# Variants of a minibinder against a DUF29 domain-containing protein

The target was a DUF29 domain-containing protein from Cyanophyceae.

Target sequence: MSQIPIKETYSLYETDYPLWLEKQAIALKNRDINALDWDNLLGEIESLGNEQIHAVNNLLKQIIIHRLKLDYSSEIYSRHHWKCEINSFIDTLEDKLTNSIRNKIDLEKPYSRARRTVLENYNLDLPKECPYALDELMTYLDTKIDRN

Starting binder sequence: SEEGLTPAERARLAALRARADRLEQRWRQLLKRLIEQIAAGPAGASDEQIESTIDQIVDTADQIVRTFAQRRAVRQ

The predicted pose of the binder on its target:
Amino acid sequence: MSQIPIKETYSLYETDYPLWLEKQAIALKNRDINALDWDNLLGEIESLGNEQIHAVNNLLKQIIIHRLKLDYSSEIYSRHHWKCEINSFIDTLEDKLTNSIRNKIDLEKPYSRARRTVLENYNLDLPKECPYALDELMTYLDTKIDRN
Amino acid sequence: SEEGLTPAERARLAALRARADRLEQRWRQLLKRLIEQIAAGPAGASDEQIESTIDQIVDTADQIVRTFAQRRAVRQ
């Protein structure tokens, strides 16, 4: 045998995940650097980071959609509803927004998506660049009546 | 597979899978936090903070492993 290896050492990660996890936990507890499976541990972290950034960008897009409707539309009937939804998205966003993710946010990306979504249903003159700061988007709006 | 399971057994497996998914997400978050603490160096994270994060990783891993045993027991 001297072909391409998939010389898998049958990774325990792929064949017996709970045993792999136990061994990683023991290695960490004992500070045994040589027993850690760095390739798979880093893969776990990379999977989480990408998923979290996407979730945060989607929440920001929703907040911006509602803020654009509140700030640039003359619609009155839905304003309370939009404020309540923004506050709910802010609750979820606070659970996900770490300092590391905050430093990676480029608001122009969710803004561009939100602007396009709003313009599909409204004939409005919206700014080309995001008019909001992140801290502004994270500020709860005043609602007097809660919906059941 | 879920063939041959009662509705109650299927519901139990679904609950255990959902719990395992939440624990795995938390385990990954803790692992990321550990790497960030180490990368920040001594001025950024104390030995006590790093030790606490390791303890939480180990505890979360133990809980995940228990869900695998519980899921196996349902299928028997």
């Amino acid at each position: 045998m001297s072909q391409i290896p998939i010389k898998e050492t049958y990774s325990l990660y792929e064949t017996d995940y709970p045993l792999w996890l136990e061994k990683q936990a023991i290695a960490l507890k004992n500070r045994d650097i040589n027993a850690l499976d760095w390739d798979n541990l880093l893969g776990e972290i990379e999977s989480l980071g990408n998923e979290q950034i996407h979730a945060v960008n989607n929440l920001l897009k929703q907040i911006i959609i509602h803020r654009l409707k509140l700030d640039y539309s003359s619609e009155i009937y839905s304003r309370h509803h939009w404020k309540c939804e923004i506050n709910s998205f802010i609750d979820t966003l606070e659970d996900k927004l770490t300092n590391s993710i905050r430093n990676k946010i480029d608001l122009e990306k969710p803004y561009s998506r939100a602007r396009r979504t709003v313009l599909e249903n409204y004939n409005l003159d919206l700014p080309k660049e995001c008019p909001y700061a992140l801290d502004e988007l994270m500020t709860y709006l005043d609602t007097k009546i809660d919906r059941n | 597979s879920e063939e041959g399971l009662t509705p109650a057994e299927r519901a139990r497996l679904a609950a255990l899978r959902a719990r395992a998914d939440r624990l795995e997400q938390r385990w990954r978050q803790l692992l990321k936090r550990l790497i960030e603490q180490i990368a920040a160096g001594p001025a950024g994270a104390s030995d006590e903070q790093i030790e606490s994060t390791i303890d939480q990783i180990v505890d979360t891993a133990d809980q995940i492993v228990r869900t695998f045993a519980q899921r196996r027991a349902v299928r028997q």

All structures and effects on binding reported here came from computation, not from experiment.

## Round 1: Q29→E/V58→I

For the binder's Q29→E/V58→I variant, the predicted interface was weaker than that of its parent, the starting design. Q29, on helix 1, had rested against target L48, and V58, on helix 2, against target A25. The variant could not be placed reliably on the target. A charge beside leucine or extra bulk against alanine might have been responsible, but the two effects were not separable.

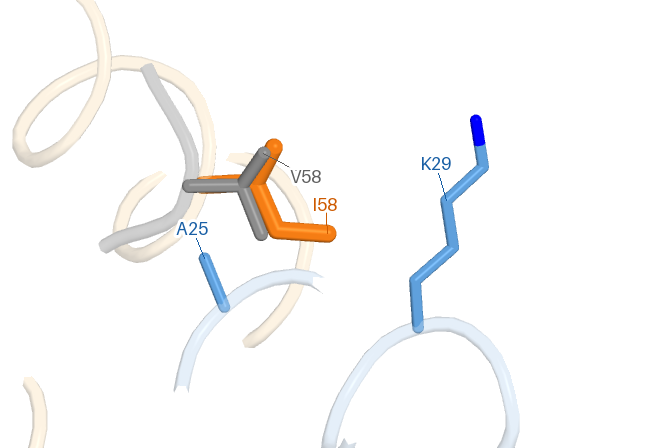
V58→I near target A25 and K29, with the old side chain in gray, the new one in orange and target residues in blue. Here and below, any dashes link polar atoms that lie close in one sampled model; the text follows the consensus of the predictions, so the two can differ.

## Round 2: V65→N

With V65→N, binding was expected to be weaker than the parent's. V65, on helix 2, had packed against target P18 and E22, and no dependable complex was obtained after the swap. Asparagine's polar amide was probably a poor substitute for valine's methyl groups against the proline ring.

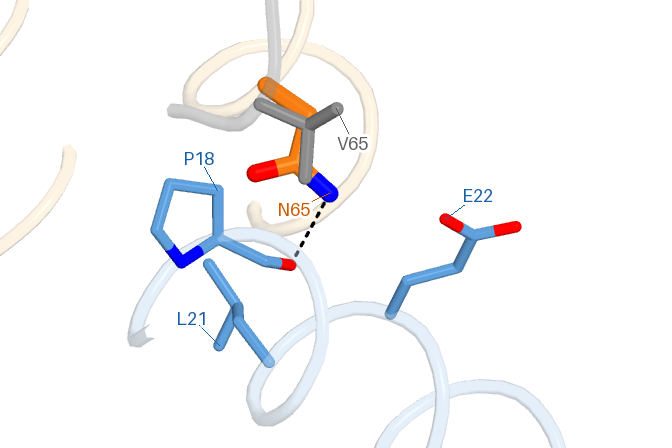
V65→N with target P18, L21 and E22.

## Round 3: L31→A/A61→S

Against the target, L31→A/A61→S made for a much worse predicted binder. L31 had reached from helix 1 to target L41 and I45, while A61 on helix 2 had met target L21. The new contacts were uncertain. Shortening the leucine plausibly left a hydrophobic gap, although the pairing did not isolate either swap.

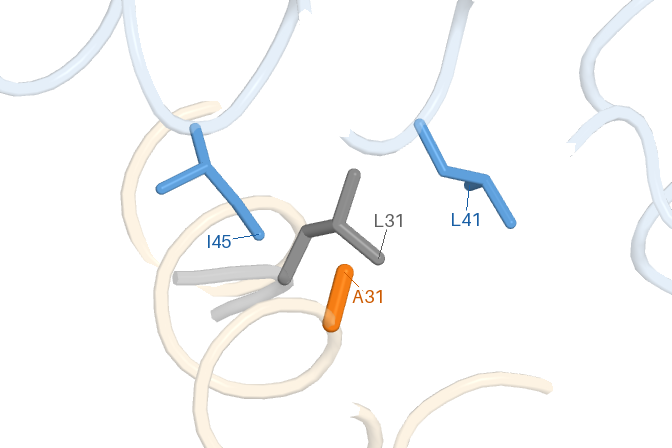
L31→A with target L41 and I45.

## Round 4: F68→Q

The F68→Q interface was modelled as binding less well than the parent's. F68, late in helix 2, had lain against target Y17 and P18, whereas the glutamine variant had no well-defined binding mode. Tyrosine and proline both pack well with aromatic rings, and a flexible amide likely could not offer a comparable surface.

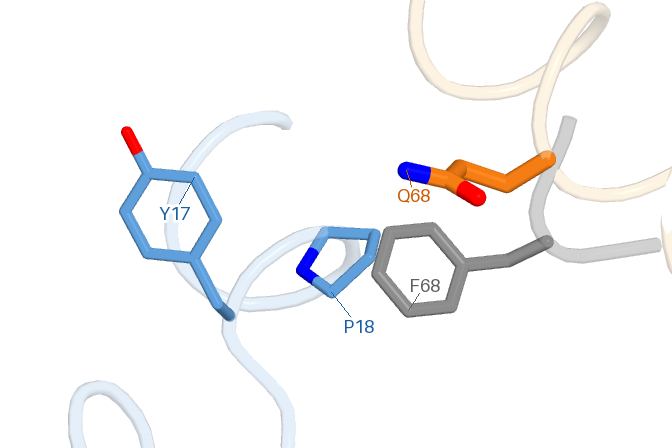
F68→Q beside target Y17 and P18.

## Round 5: E24→W/F68→I

For E24→W/F68→I, expected binding fell below the parent's. E24 on helix 1 had only grazed target Y17, while F68 had covered target Y17 and P18. The variant's position on the target was unresolved. Loss of the ring at position 68 would agree with round 4, but the bulky tryptophan could also have contributed.

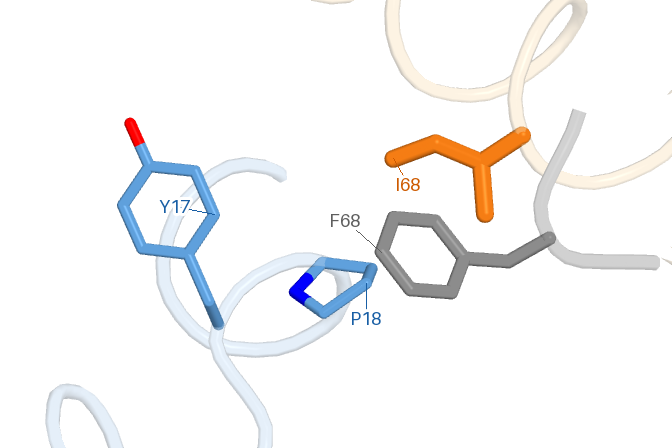
F68→I beside target Y17 and P18.

## Round 6: I64→E

I64→E was predicted to make a worse binder. I64 on helix 2 had formed a hydrophobic contact with target L21, and the swap left no trustworthy model of the complex. A carboxylate there would presumably have had to shed water beside a leucine that offered neither a hydrogen bond nor an opposite charge.

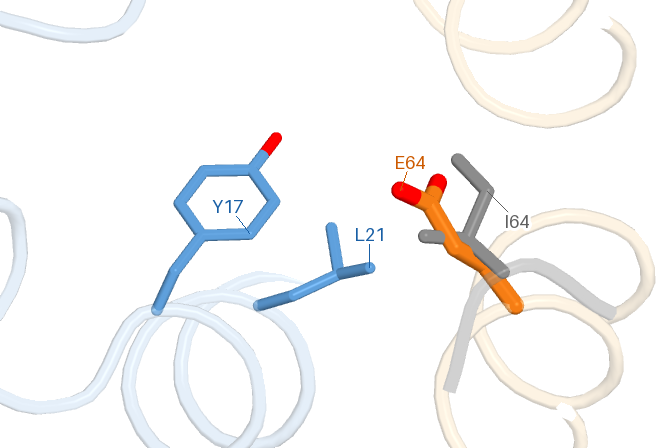
I64→E with target Y17 and L21.

## Round 7: Q29→M

For Q29→M, the computed interface bound about as well as the parent's. Q29 had packed against target L48, which methionine only brushed, and elsewhere binder I54 gained a contact with target K29. Greater hydrophobicity apparently brought little without closer packing, and the swap was not kept.

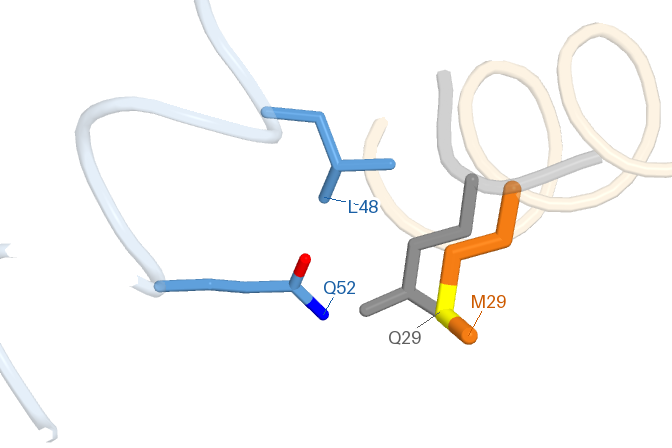
Q29→M near target L48 and Q52.

## Round 8: Q29→E/L31→A

With Q29→E/L31→A, binding was expected to be far weaker than the parent's. These helix 1 residues had contacted target L48 (Q29) and target L41 and I45 (L31), but the variant gave no convincing bound arrangement. The similarly large loss in round 3 cast suspicion on the shared L31→A, although neither round tested it alone.

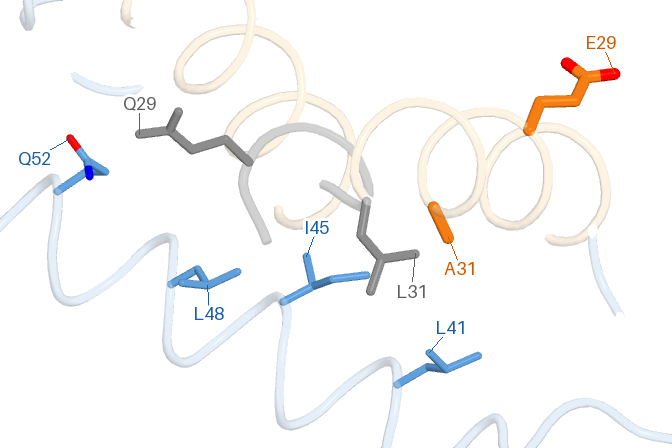
Q29→E/L31→A with target L41, I45, L48 and Q52.

## Round 9: W27→L

W27→L made for a poorer binder in the prediction. From helix 1, W27 had spanned target W20, L21, L41 and E44. Where the leucine sat could not be established, but it was probably too small to bridge those residues as the broad indole ring had. The starting design remained the parent.

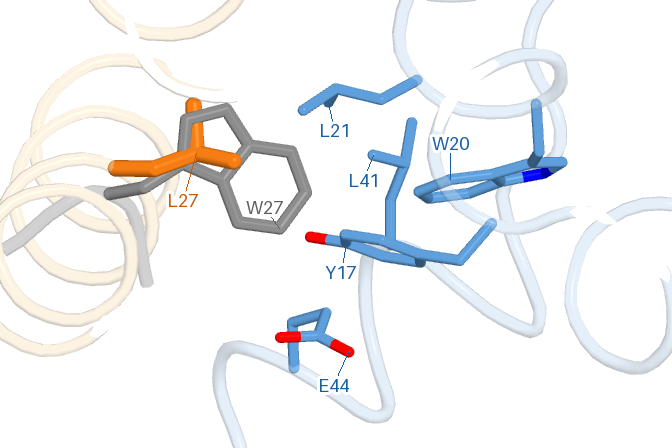
W27→L among target Y17, W20, L21, L41 and E44.

## Round 10: F68→Y

For F68→Y, the interface was predicted to bind better, and this variant became the parent. Where F68 had contacted target Y17 and P18, Y68 retained only P18. Elsewhere, binder E24 settled against target Y17, binder R28 hydrogen-bonded to that same tyrosine, and binder W27 reached target Q24. Packing was lost between binder W27, I54 and A61 and target E44, R31 and L21, respectively.

Tyrosine preserved the aromatic ring that glutamine and isoleucine had lacked. Its hydroxyl had no evident partner on the target, so the benefit may have come from the wider shift in contacts.

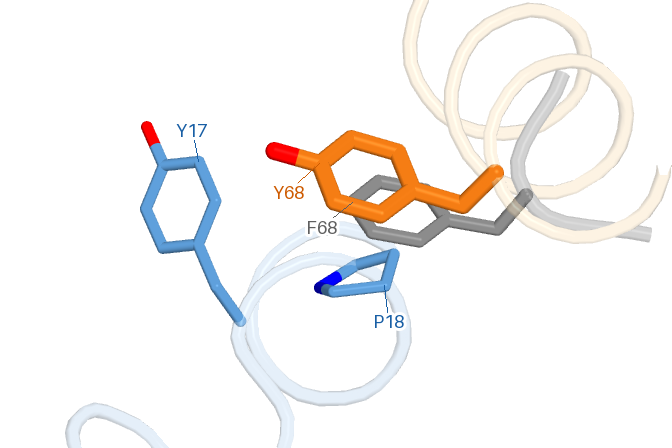
F68→Y beside target Y17 and P18.

## Round 11: A61→S

With A61→S, binding was expected to be stronger than the parent's, and the swap was carried forward. In the Y68 parent, A61 had made only glancing contact with target L21, E22 and A25, whereas serine packed against L21. Its slightly larger side chain may have closed a small gap, since no hydrogen bond to the target was seen.

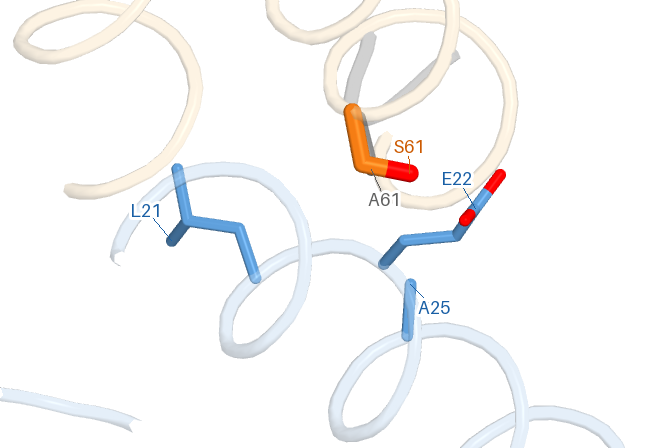
A61→S with target L21, E22 and A25.

## Round 12: R19→E/Q25→L

R19→E/Q25→L made for an essentially unchanged predicted binder, and the parent was retained. Position 19 on helix 1 had no persistent contact with the target, whichever charge it carried. Q25 had leaned on target E51, while leucine merely skimmed target L48 and E51. Both positions appeared to be peripheral.

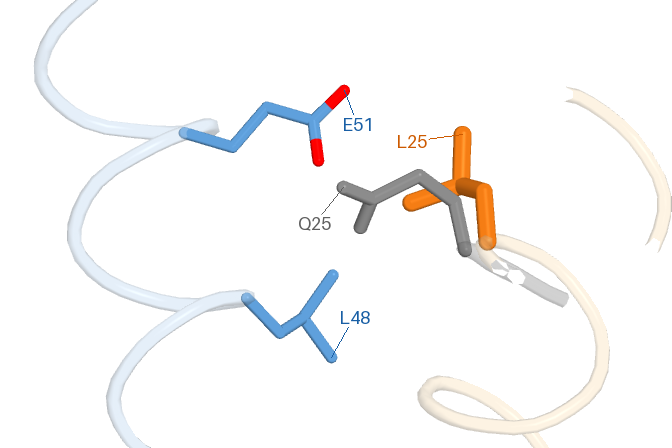
Q25→L near target L48 and E51.

## Round 13: W27→Y/V58→S

For W27→Y/V58→S, the modelled interface bound far worse than the parent's. W27 had packed against target L21, Q24 and L41. Tyrosine kept only L21, while adding a hydrogen bond to that residue's backbone. On helix 2, serine scarcely reached target A25, where V58 had sat. The new hydrogen bond apparently did not offset the lost packing, though each swap's share was unknown.

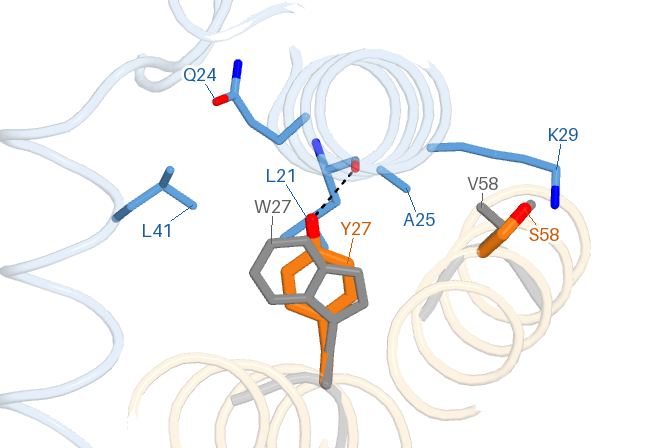
W27→Y/V58→S with target L21, Q24, A25, K29 and L41.

## Round 14: Q25→L/I35→F

For Q25→L/I35→F, expected binding exceeded the parent's, and both swaps were carried forward. On helix 1, I35 had hardly touched target W38 and I45, whereas phenylalanine packed against both. L25 gave up glutamine's packing against target E51 and lightly touched target L48. The longer reach of the F35 ring into this hydrophobic patch was the likelier explanation, given the neutral result that included Q25→L in round 12, but I35→F was not tested alone.

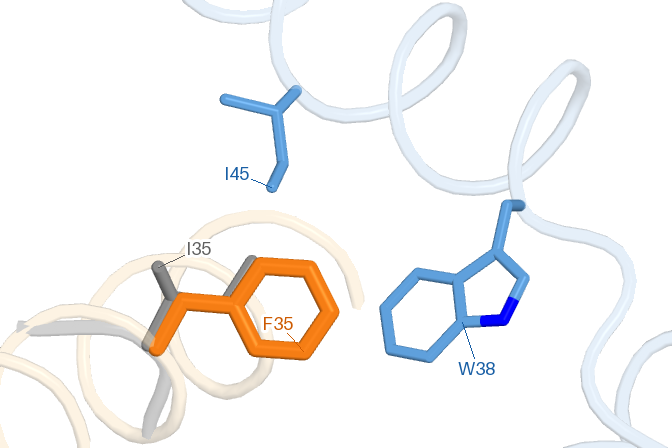
I35→F with target W38 and I45.

## Round 15: L31→E

L31→E was predicted to make a much worse binder. L31 had nestled against target L41 and I45, and the variant found no reliable placement. Burying a charge against these aliphatic side chains was probably costly. This single swap supported what rounds 3 and 8 had suggested, that position 31 needed hydrophobic bulk.

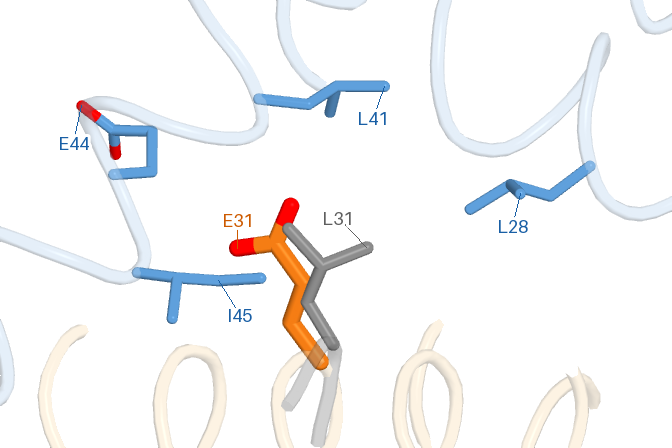
L31→E with target L28, L41, E44 and I45, the variant superimposed on the parent's pose.

## Round 16: L25→F

For L25→F, the computed interface bound much as the parent's did, so L25 stayed. Leucine had only grazed target L48, while phenylalanine packed against target L48 and H54. The contacts did not explain why this extra packing brought no gain.

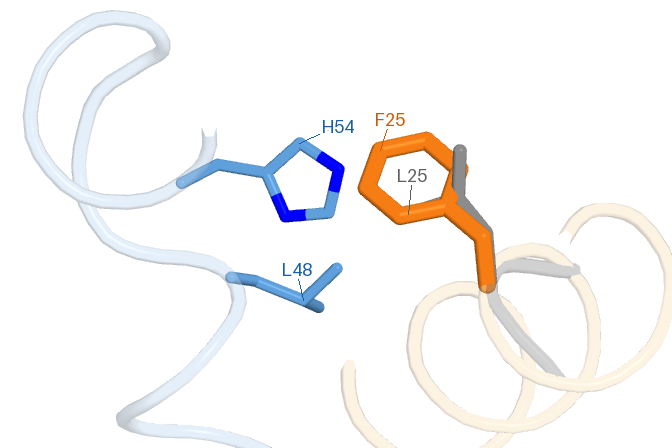
L25→F with target L48 and H54, the parent superimposed on the variant's pose.

## Round 17: R28→S

With R28→S, binding was expected to be weaker than the parent's. From helix 1, R28 had formed a salt bridge with target E44, hydrogen-bonded to target Y17 and S47, and packed along target E44 and L48. Serine hydrogen-bonded to E44 and still met L48, while binder I64 gained a contact with target P18. The short, neutral side chain seemingly could not replace arginine's charge and reach.

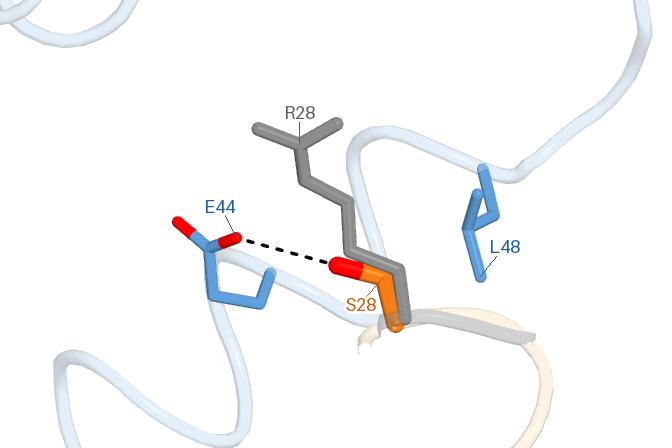
R28→S with target E44 and L48, the parent superimposed on the variant's pose.

## Round 18: R28→M/K32→E

R28→M/K32→E made for a far worse predicted binder. R28 had held its polar network with target Y17, E44 and S47, and K32, one helical turn away, had lain across target I45 and L48. The variant's contacts could not be assigned with confidence. Methionine lacked arginine's hydrogen-bond donors, and the more negative helix may have been repelled by target E44, but the loss could not be divided between the swaps.

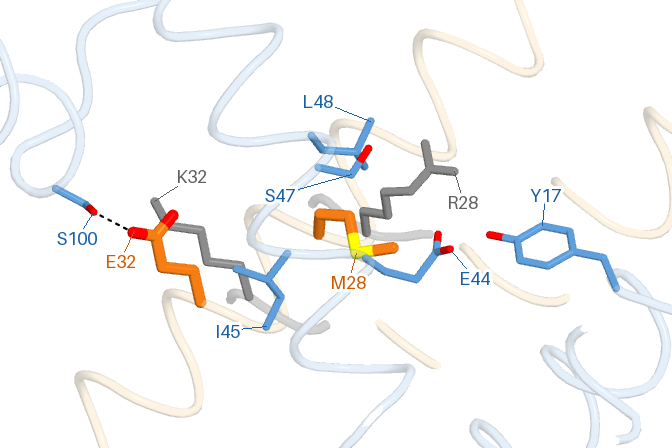
R28→M/K32→E with target Y17, E44, I45, S47, L48 and S100.

## Round 19: E24→P

For E24→P, the interface was predicted to bind worse, and the parent was kept. Proline packed against target Y17 as glutamate had. Binder R28 gained a salt bridge with target E51, and binder I64 a contact with target P18, so the contacts did not account for the decline. Proline, which lacks a backbone amide hydrogen, may instead have strained helix 1.

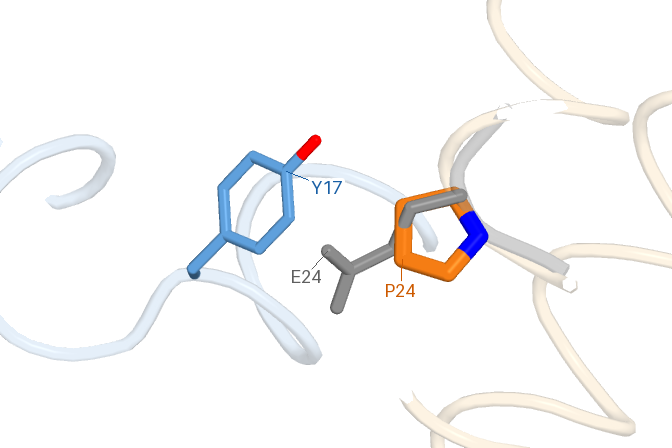
E24→P beside target Y17.

## Final design and target preferences

The best design was the round 14 variant, which carried Q25→L/I35→F/A61→S/F68→Y. It had a confidently modelled interface and was predicted to bind far better than the starting design.

Final binder sequence: SEEGLTPAERARLAALRARADRLELRWRQLLKRLFEQIAAGPAGASDEQIESTIDQIVDTSDQIVRTYAQRRAVRQ

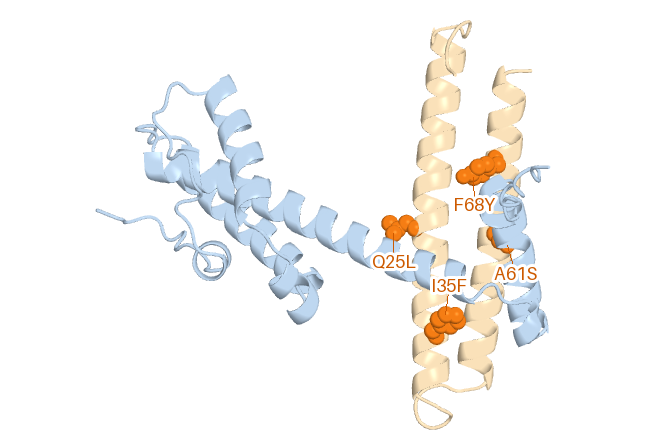
The final complex, with the target in pale blue, the binder in pale orange and side chains that differ from the start as orange spheres.

The predictions favored a largely hydrophobic face spread over both binder helices. On helix 1, this meant a broad tryptophan at position 27 against target W20, L21, Q24 and L41, leucine at 31 against target L41 and I45, and probably phenylalanine at 35 against target W38 and I45. Arginine at 28 supplied the polar anchor to target Y17, E44 and S47.

On helix 2, they favored a small serine at 61 and an aliphatic residue at 64 against target L21, valine at 65 against target P18 and E22, and an aromatic ring at 68, preferably tyrosine, against target P18. Salt bridges from binder E51 to target K29 and R31, and from binder D55 to target K29, were present but untested.

Binder positions 19 and 25 appeared tolerant, and position 29 accepted methionine. The predictions disfavored negative charge at 31 or 64, polar amides at 65 or 68, smaller side chains at 27, 28 and probably 31, and proline within helix 1 at position 24.